Researcher: The target is 5-formyltetrahydrofolate cyclo-ligase, with this sequence: MDLRARKRELRKAMVERILALDPADRRTHEANLAARFTSLPGFAAAKSVLLYATAFPEEIATQSMLEVALEQGKHLVCPRVDRVQRRLRLYRVGDLNTDFKRGMLGIPEPHDGCPEVEPEQVDWVLVPGLAFDARGYRIGRGAGHYDRLLPTLRHDVPRWALAFDCQMVDALPVEPHDVSLDGVVSPGTTVVCPRPEDTGANPVWRDDDSDRA

The starting minibinder is: PNLDAGEVGGVPVDEILDLARYVVFKLLFKGDFKPSEASPEERRAFAEKTLRAMREEARKRFPDASEEQLERVMAFLRELLEDYLEEEASLQ

Backbone model:
């Protein structure tokens, strides 16, 4: 079975697993994750934060997280799919009631009047996915949008994901250009994934492993 | 269809849209159907299969809807689905 077929089968299995979660448990876990995301590394220092607006039933609900980001004075940036160019475009959102429109199938999208944001302006990103592993790799919905977006962000931009416990897997099939995350948080687990060139640079643990005393 | 209507067939439009996304993307993930590569006949077949699944799901989610109300919801869903599939086909 080739790599694309393996990813497709994994996506099917993960969507079914997520949608089978007990609704009350799911709501409790989503609330837990929403309460924790602003404490993730780099979020407090970030001025502009890129957060997706939940569009699909297998995605973690992000509405309260968008609200919190605005309440904390962050420049909230949300993506919209550009179907012609087949990429994500980024928009500044200031008001959750007026700055979204209903796109195809009612998917929430930043309104056309929202200012466009260049990827270089993003300071922190929440990355969606169907499954994640301990190396920081993920499988998305299959369109490759975040795989194309993430390399356009500044190299030092923290890249975090939230997940249900069932989305954490042992090992994902990986392609050469797949981009890894800095970490994934689920209700039962926090995975920190240091980038190879950043080993020993973790702010909490760095001074114990420094080459100097 | 009018996505800014408050209700269709006595059902809030947001609940109908949630149903639509649930069924459409569940079926796309289970199959190898790609609207942009499909023939018109293949798109129609997918549309009819999807509408049957949507009707079954609507009966589950909206058990108090009358048959007349359900038919209004299904007319909305058909229009929504046809718009989606036409848009996806045009992106080839």

Modeller: Every structure and binding outcome here comes from prediction, not measurement.

Researcher: The first mutant combines F29W in the binder's helix 1 with L80F in helix 3. What happens?

Modeller: The modelled interaction gets much weaker. Originally, binder F29 rests against target V15 and R141, and binder L80 against target L105. With both enlarged, the binder cannot be placed reliably. Crowding is plausible, but this pair alone cannot show which edit is responsible.

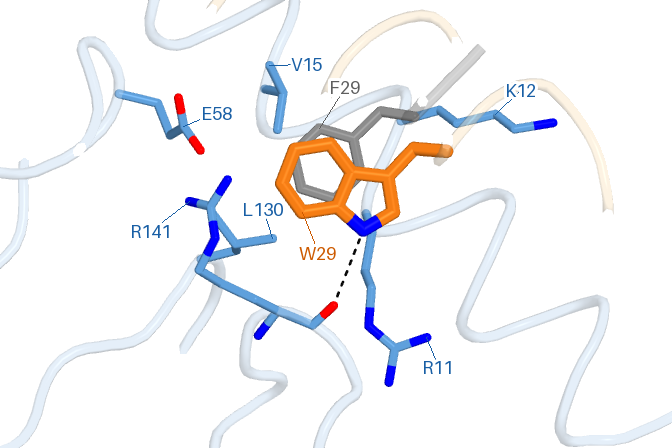
F29W near target V15 and R141, with the old side chain in gray, the new one in orange and target residues in blue. Dashes in these pictures mark polar contacts in a single prediction; the discussion ignores those that don't recur across predictions.

Researcher: Back on the starting design, what does Y84V in helix 3 do?

Modeller: It weakens the modelled interaction sharply. The binder's tyrosine lies against M104 and L105 in a target loop, and with valine no dependable arrangement emerges. A short, branched side chain probably cannot cover that nonpolar surface as the ring does.

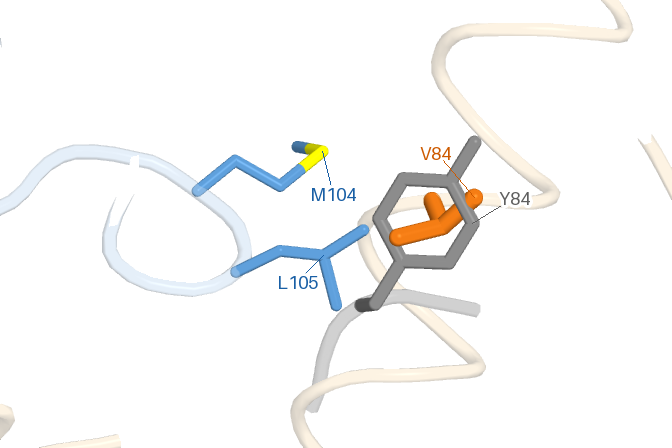
Y84V beside target M104 and L105.

Researcher: And E88R, one turn along that helix?

Modeller: The modelled interaction gets weaker. Binder E88 forms a salt bridge with target R83, whereas arginine finds no lasting partner. The likely cost is replacing an attractive pair with two positive charges.

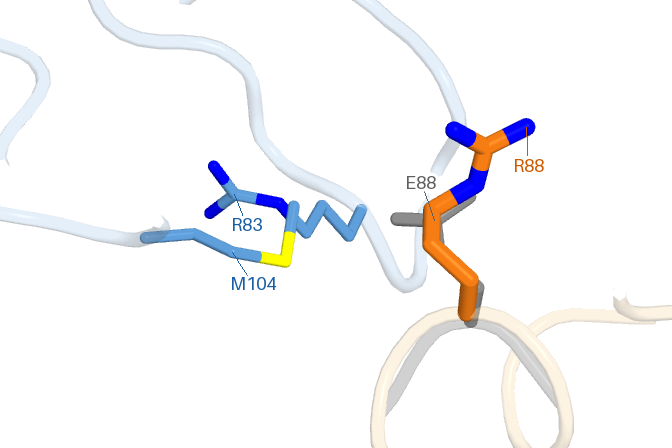
E88R with target R83 and M104.

Researcher: What about L80F by itself?

Modeller: The modelled interaction is far weaker. Leucine's contact with target L105 gives way to an uncertain binding position, suggesting too little room for a rigid ring. This edit is enough to produce a loss like the first mutant's, so the effect of F29W remains unknown.

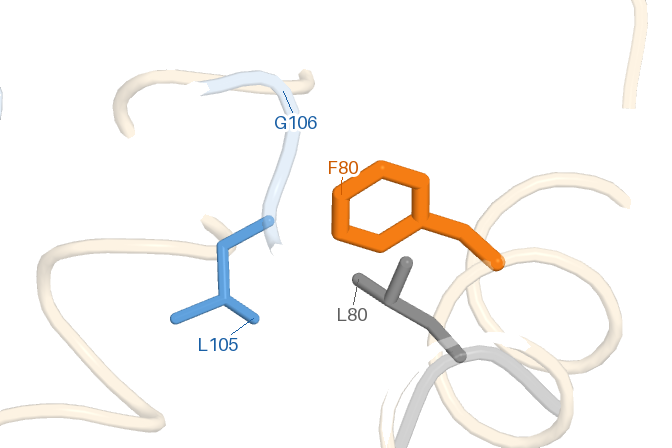
L80F next to target L105 and G106.

Researcher: How does L17K in helix 1 fare?

Modeller: It makes the modelled interaction much weaker. Binder L17 sits against target G106, and the lysine mutant has no trustworthy placement. Glycine leaves its backbone open to close packing, which may suit leucine better than a charge that is costly to bury.

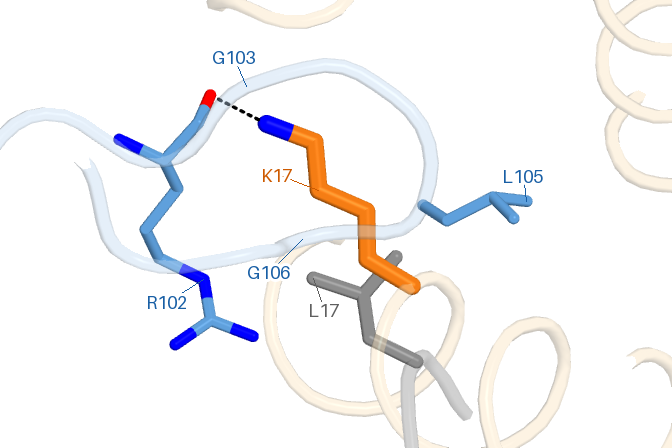
L17K beside target R102, G103, L105 and G106.

Researcher: What comes of L91V, at the end of helix 3?

Modeller: The modelled interaction is essentially unchanged. Binder L91 leans on target R83, which valine only grazes. Elsewhere, binder D32 gains a salt bridge to target K12, possibly offsetting the reduced packing. The starting sequence remains the best design so far.

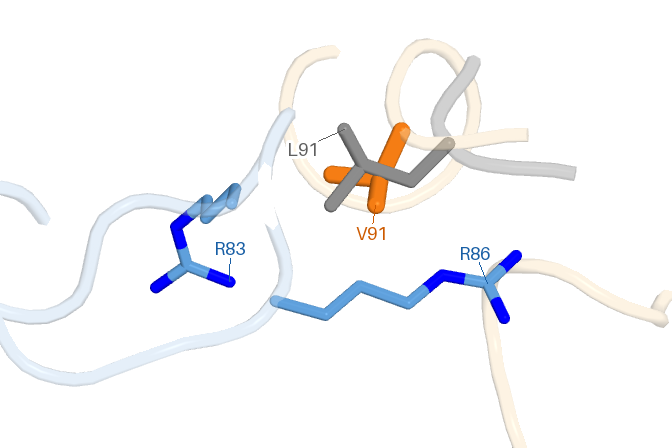
L91V with target R83 and R86.

Researcher: What does L17W do?

Modeller: The modelled interaction weakens. Tryptophan reaches target R102 and L105 as well as G106, and the binder's N-terminus picks up new contacts. However, binder L80 loses its contact with target L105, so the ring may be shifting the fit. Together with the lysine result, this suggests that position 17 suits a medium-sized nonpolar residue.

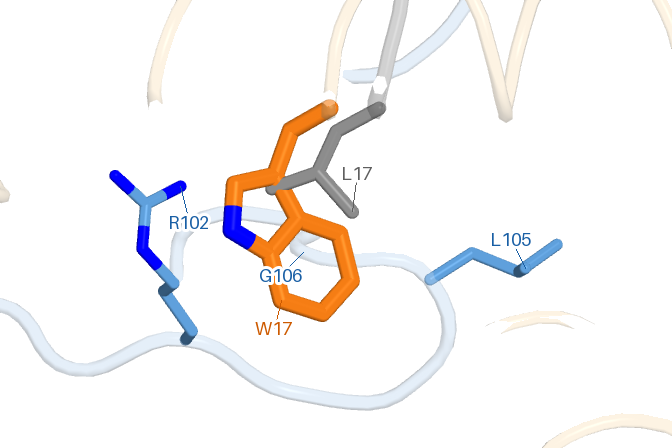
L17W among target R102, L105 and G106.

Researcher: And F29I in helix 1?

Modeller: The modelled interaction gets stronger. Isoleucine keeps the contacts with target V15 and R141 and adds K12, although binder K30 loses its backbone hydrogen bond to that lysine. A compact aliphatic group may nestle against the target helix better than a flat ring. This becomes the best design so far.

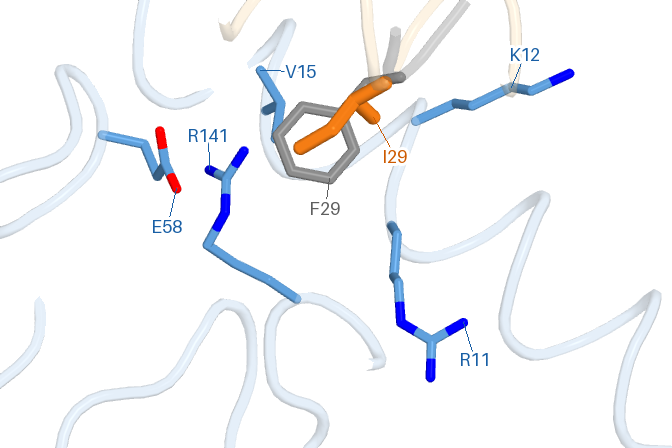
F29I with target K12, V15 and R141.

Researcher: With F29I carried forward, what is the effect of E88L?

Modeller: A weaker modelled interaction. The salt bridge to target R83 disappears, and leucine makes no persistent contact in its place. Packing also shifts in the binder's helix 1: F25 trades target P57 for R141, and I29 loses R141. Both a positive and a neutral replacement do worse, which points to the value of negative charge at position 88.

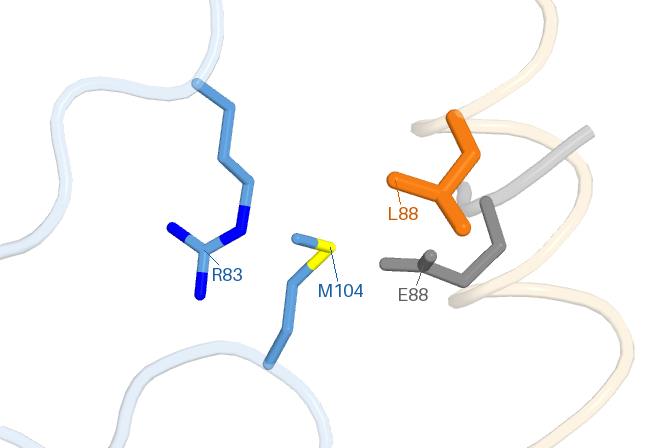
E88L near target R83 and M104.

Researcher: How about K30L, beside the binder's I29?

Modeller: This strengthens the modelled interaction. Lysine only brushes K12 and E16 on the target helix, while leucine settles against both, and binder I29 now reaches target R11. Charged residues have hydrocarbon stems, and leucine probably takes advantage of them. The best design so far now carries F29I and K30L.

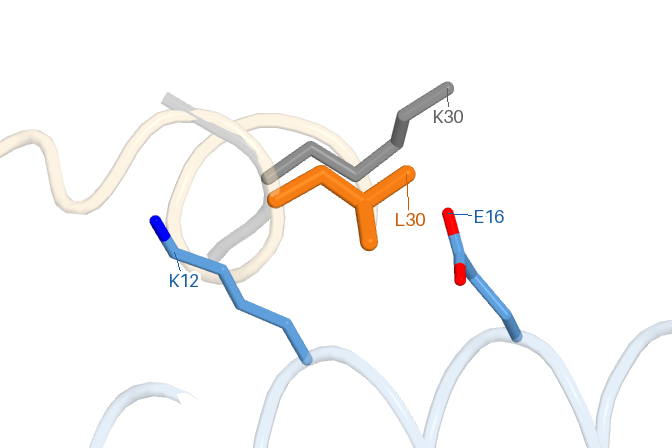
K30L beside target K12 and E16.

Researcher: On that design, what does E87Y in helix 3 do?

Modeller: The modelled interaction comes out weaker. Glutamate contacts target M104, and tyrosine spans both M104 and R83. Binder R21 also gains a hydrogen bond to the backbone of target A55. But binder F25 loses target P57, and binder I29 loses target K12, so the local gain may come at the expense of helix 1's fit.

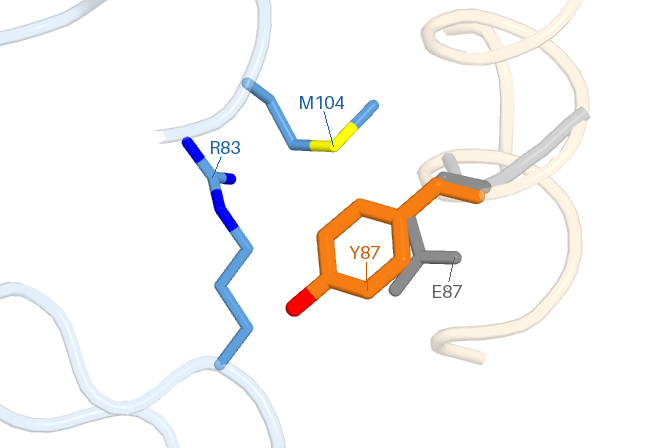
E87Y with target R83 and M104.

Researcher: What happens with R21D in helix 1?

Modeller: The modelled interaction becomes far weaker. Binder R21 hydrogen-bonds to the backbone of target L105 and G106 and lies against both, along with I107. With aspartate, no convincing complex is predicted. Arginine can donate hydrogen bonds to backbone carbonyls, and aspartate presumably fails because it lacks both the donors and the reach.

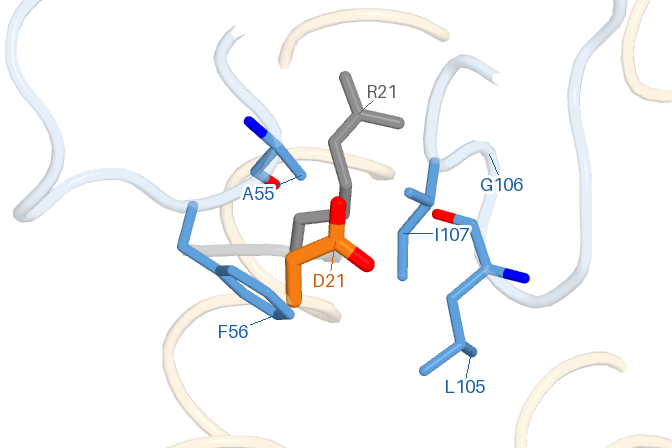
R21D among target A55, F56, L105, G106 and I107.

Researcher: Suppose D14E in helix 1 comes together with E87Y?

Modeller: That pair weakens the modelled interaction. Either acid at binder position 14 forms a salt bridge with target R102, and binder L17 gains contact with that arginine. Tyrosine again adds target R83 to M104. These contacts do not explain the loss, though E87Y also does worse alone.

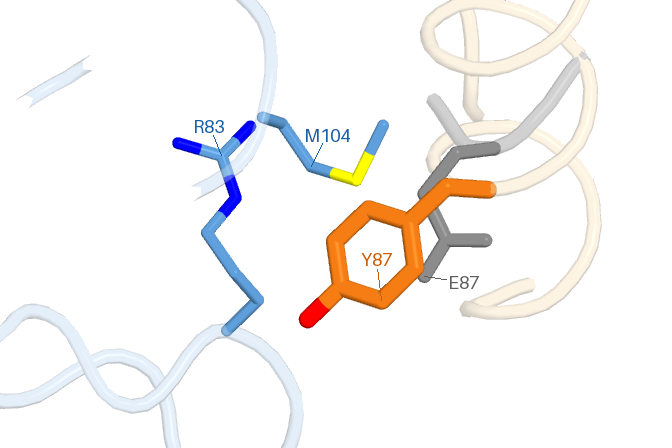
E87Y in the mutant that also carries D14E, with target R83 and M104.

Researcher: And L91A in helix 3?

Modeller: The modelled interaction gets weaker. Alanine gives up leucine's contact with target R83, and binder I29 loses target R11, despite a new hydrogen bond from binder R21 to target A55. Valine is tolerated in the starting design, so position 91 may just need enough side chain to reach R83.

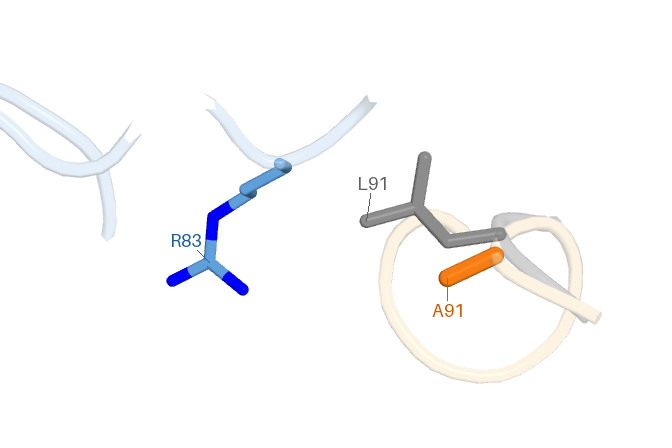
L91A next to target R83.

Researcher: What about S39T, in a binder loop, combined with E87Y?

Modeller: The result is a weaker modelled interaction. Neither serine nor threonine holds a contact with the target, while tyrosine covers target R83 and M104 as before. Binder R21 gains the bond to target A55, and binder F25 meets target R141. Those gains leave the decline unexplained, and neither edit is kept.

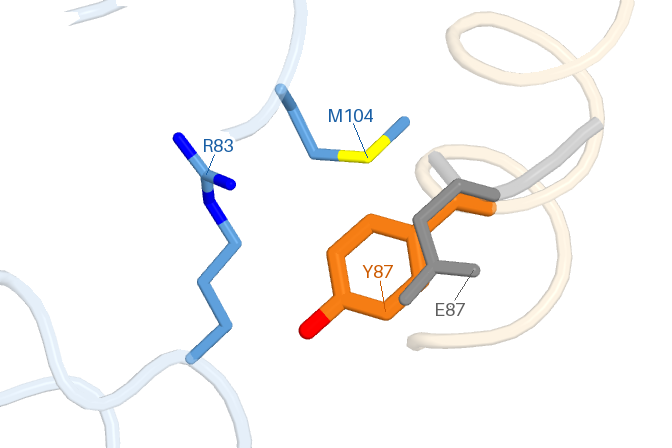
E87Y in the mutant that also carries S39T, with target R83 and M104.

Researcher: And L28E, in helix 1, combined with E87Y?

Modeller: The modelled interaction gets stronger, and both edits are kept. Binder L28 has no regular partner on the target, whereas glutamate just reaches R141. Tyrosine again adds target R83 to M104, and binder L17 gains target R102.

Since E87Y alone does worse on the same background, L28E makes the difference, perhaps through attraction to the positive R141, though so light a contact is thin evidence. Without a mutant carrying L28E alone, it is unclear whether the tyrosine helps.

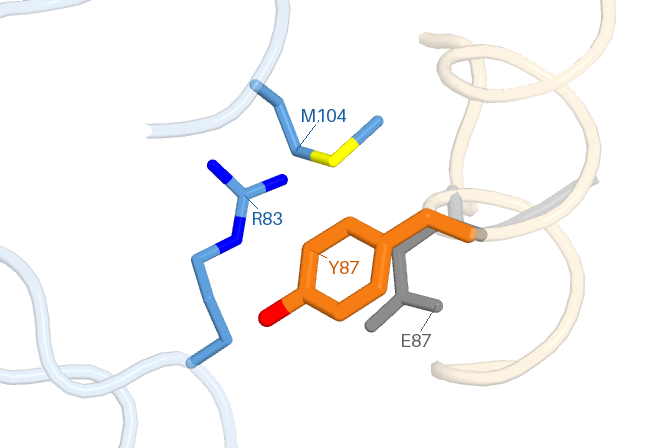
E87Y in the mutant that also carries L28E, with target R83 and M104.

Researcher: Which design is best overall?

Modeller: The one with L28E, F29I, K30L and E87Y, whose modelled interaction is much stronger than the starting design's and whose interface is predicted with confidence. Its sequence is: PNLDAGEVGGVPVDEILDLARYVVFKLEILGDFKPSEASPEERRAFAEKTLRAMREEARKRFPDASEEQLERVMAFLRELLEDYLEYEASLQ

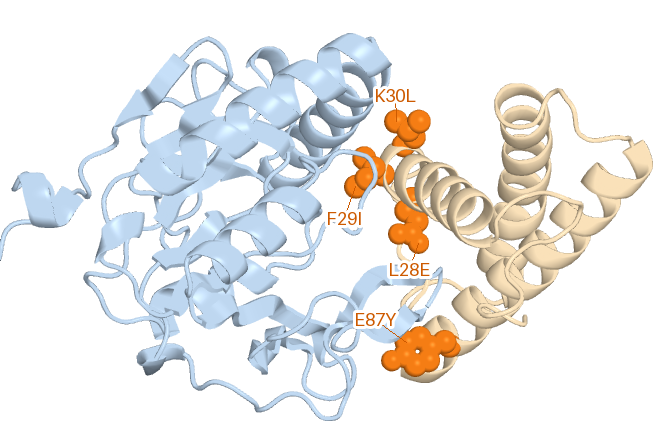
The whole final complex, with the target in pale blue, the binder in pale orange and the side chains from L28E, F29I, K30L and E87Y as orange spheres.

Researcher: What does this target want from a binder?

Modeller: The predictions favor a close fit around the target's M104, L105 and G106. On the binder, that means arginine at 21 to hydrogen-bond to the backbone, leucines at 17 and 80, and tyrosine at 84 to cover the nonpolar side chains. Binder Y22, V24 and F25 add packing, while D4 and D14 pair with target R102 and D32 with target R8, though no mutant isolates their contributions.

Against the target helix bearing K12, V15 and E16, the predictions prefer aliphatic residues: isoleucine at binder position 29 and leucine at 30. They also favor glutamate at 28 near target R141, at least alongside Y87. Target R83 is best met by an acid at binder position 88 and leucine or valine at 91.

The edits to avoid most, for their large predicted losses, are L17K, R21D, L80F and Y84V. The predictions also discourage tryptophan at 17, removing the negative charge at 88, alanine at 91, and E87Y without L28E. As L17W and E87Y show, a larger side chain can touch more of the target and still weaken the modelled interaction.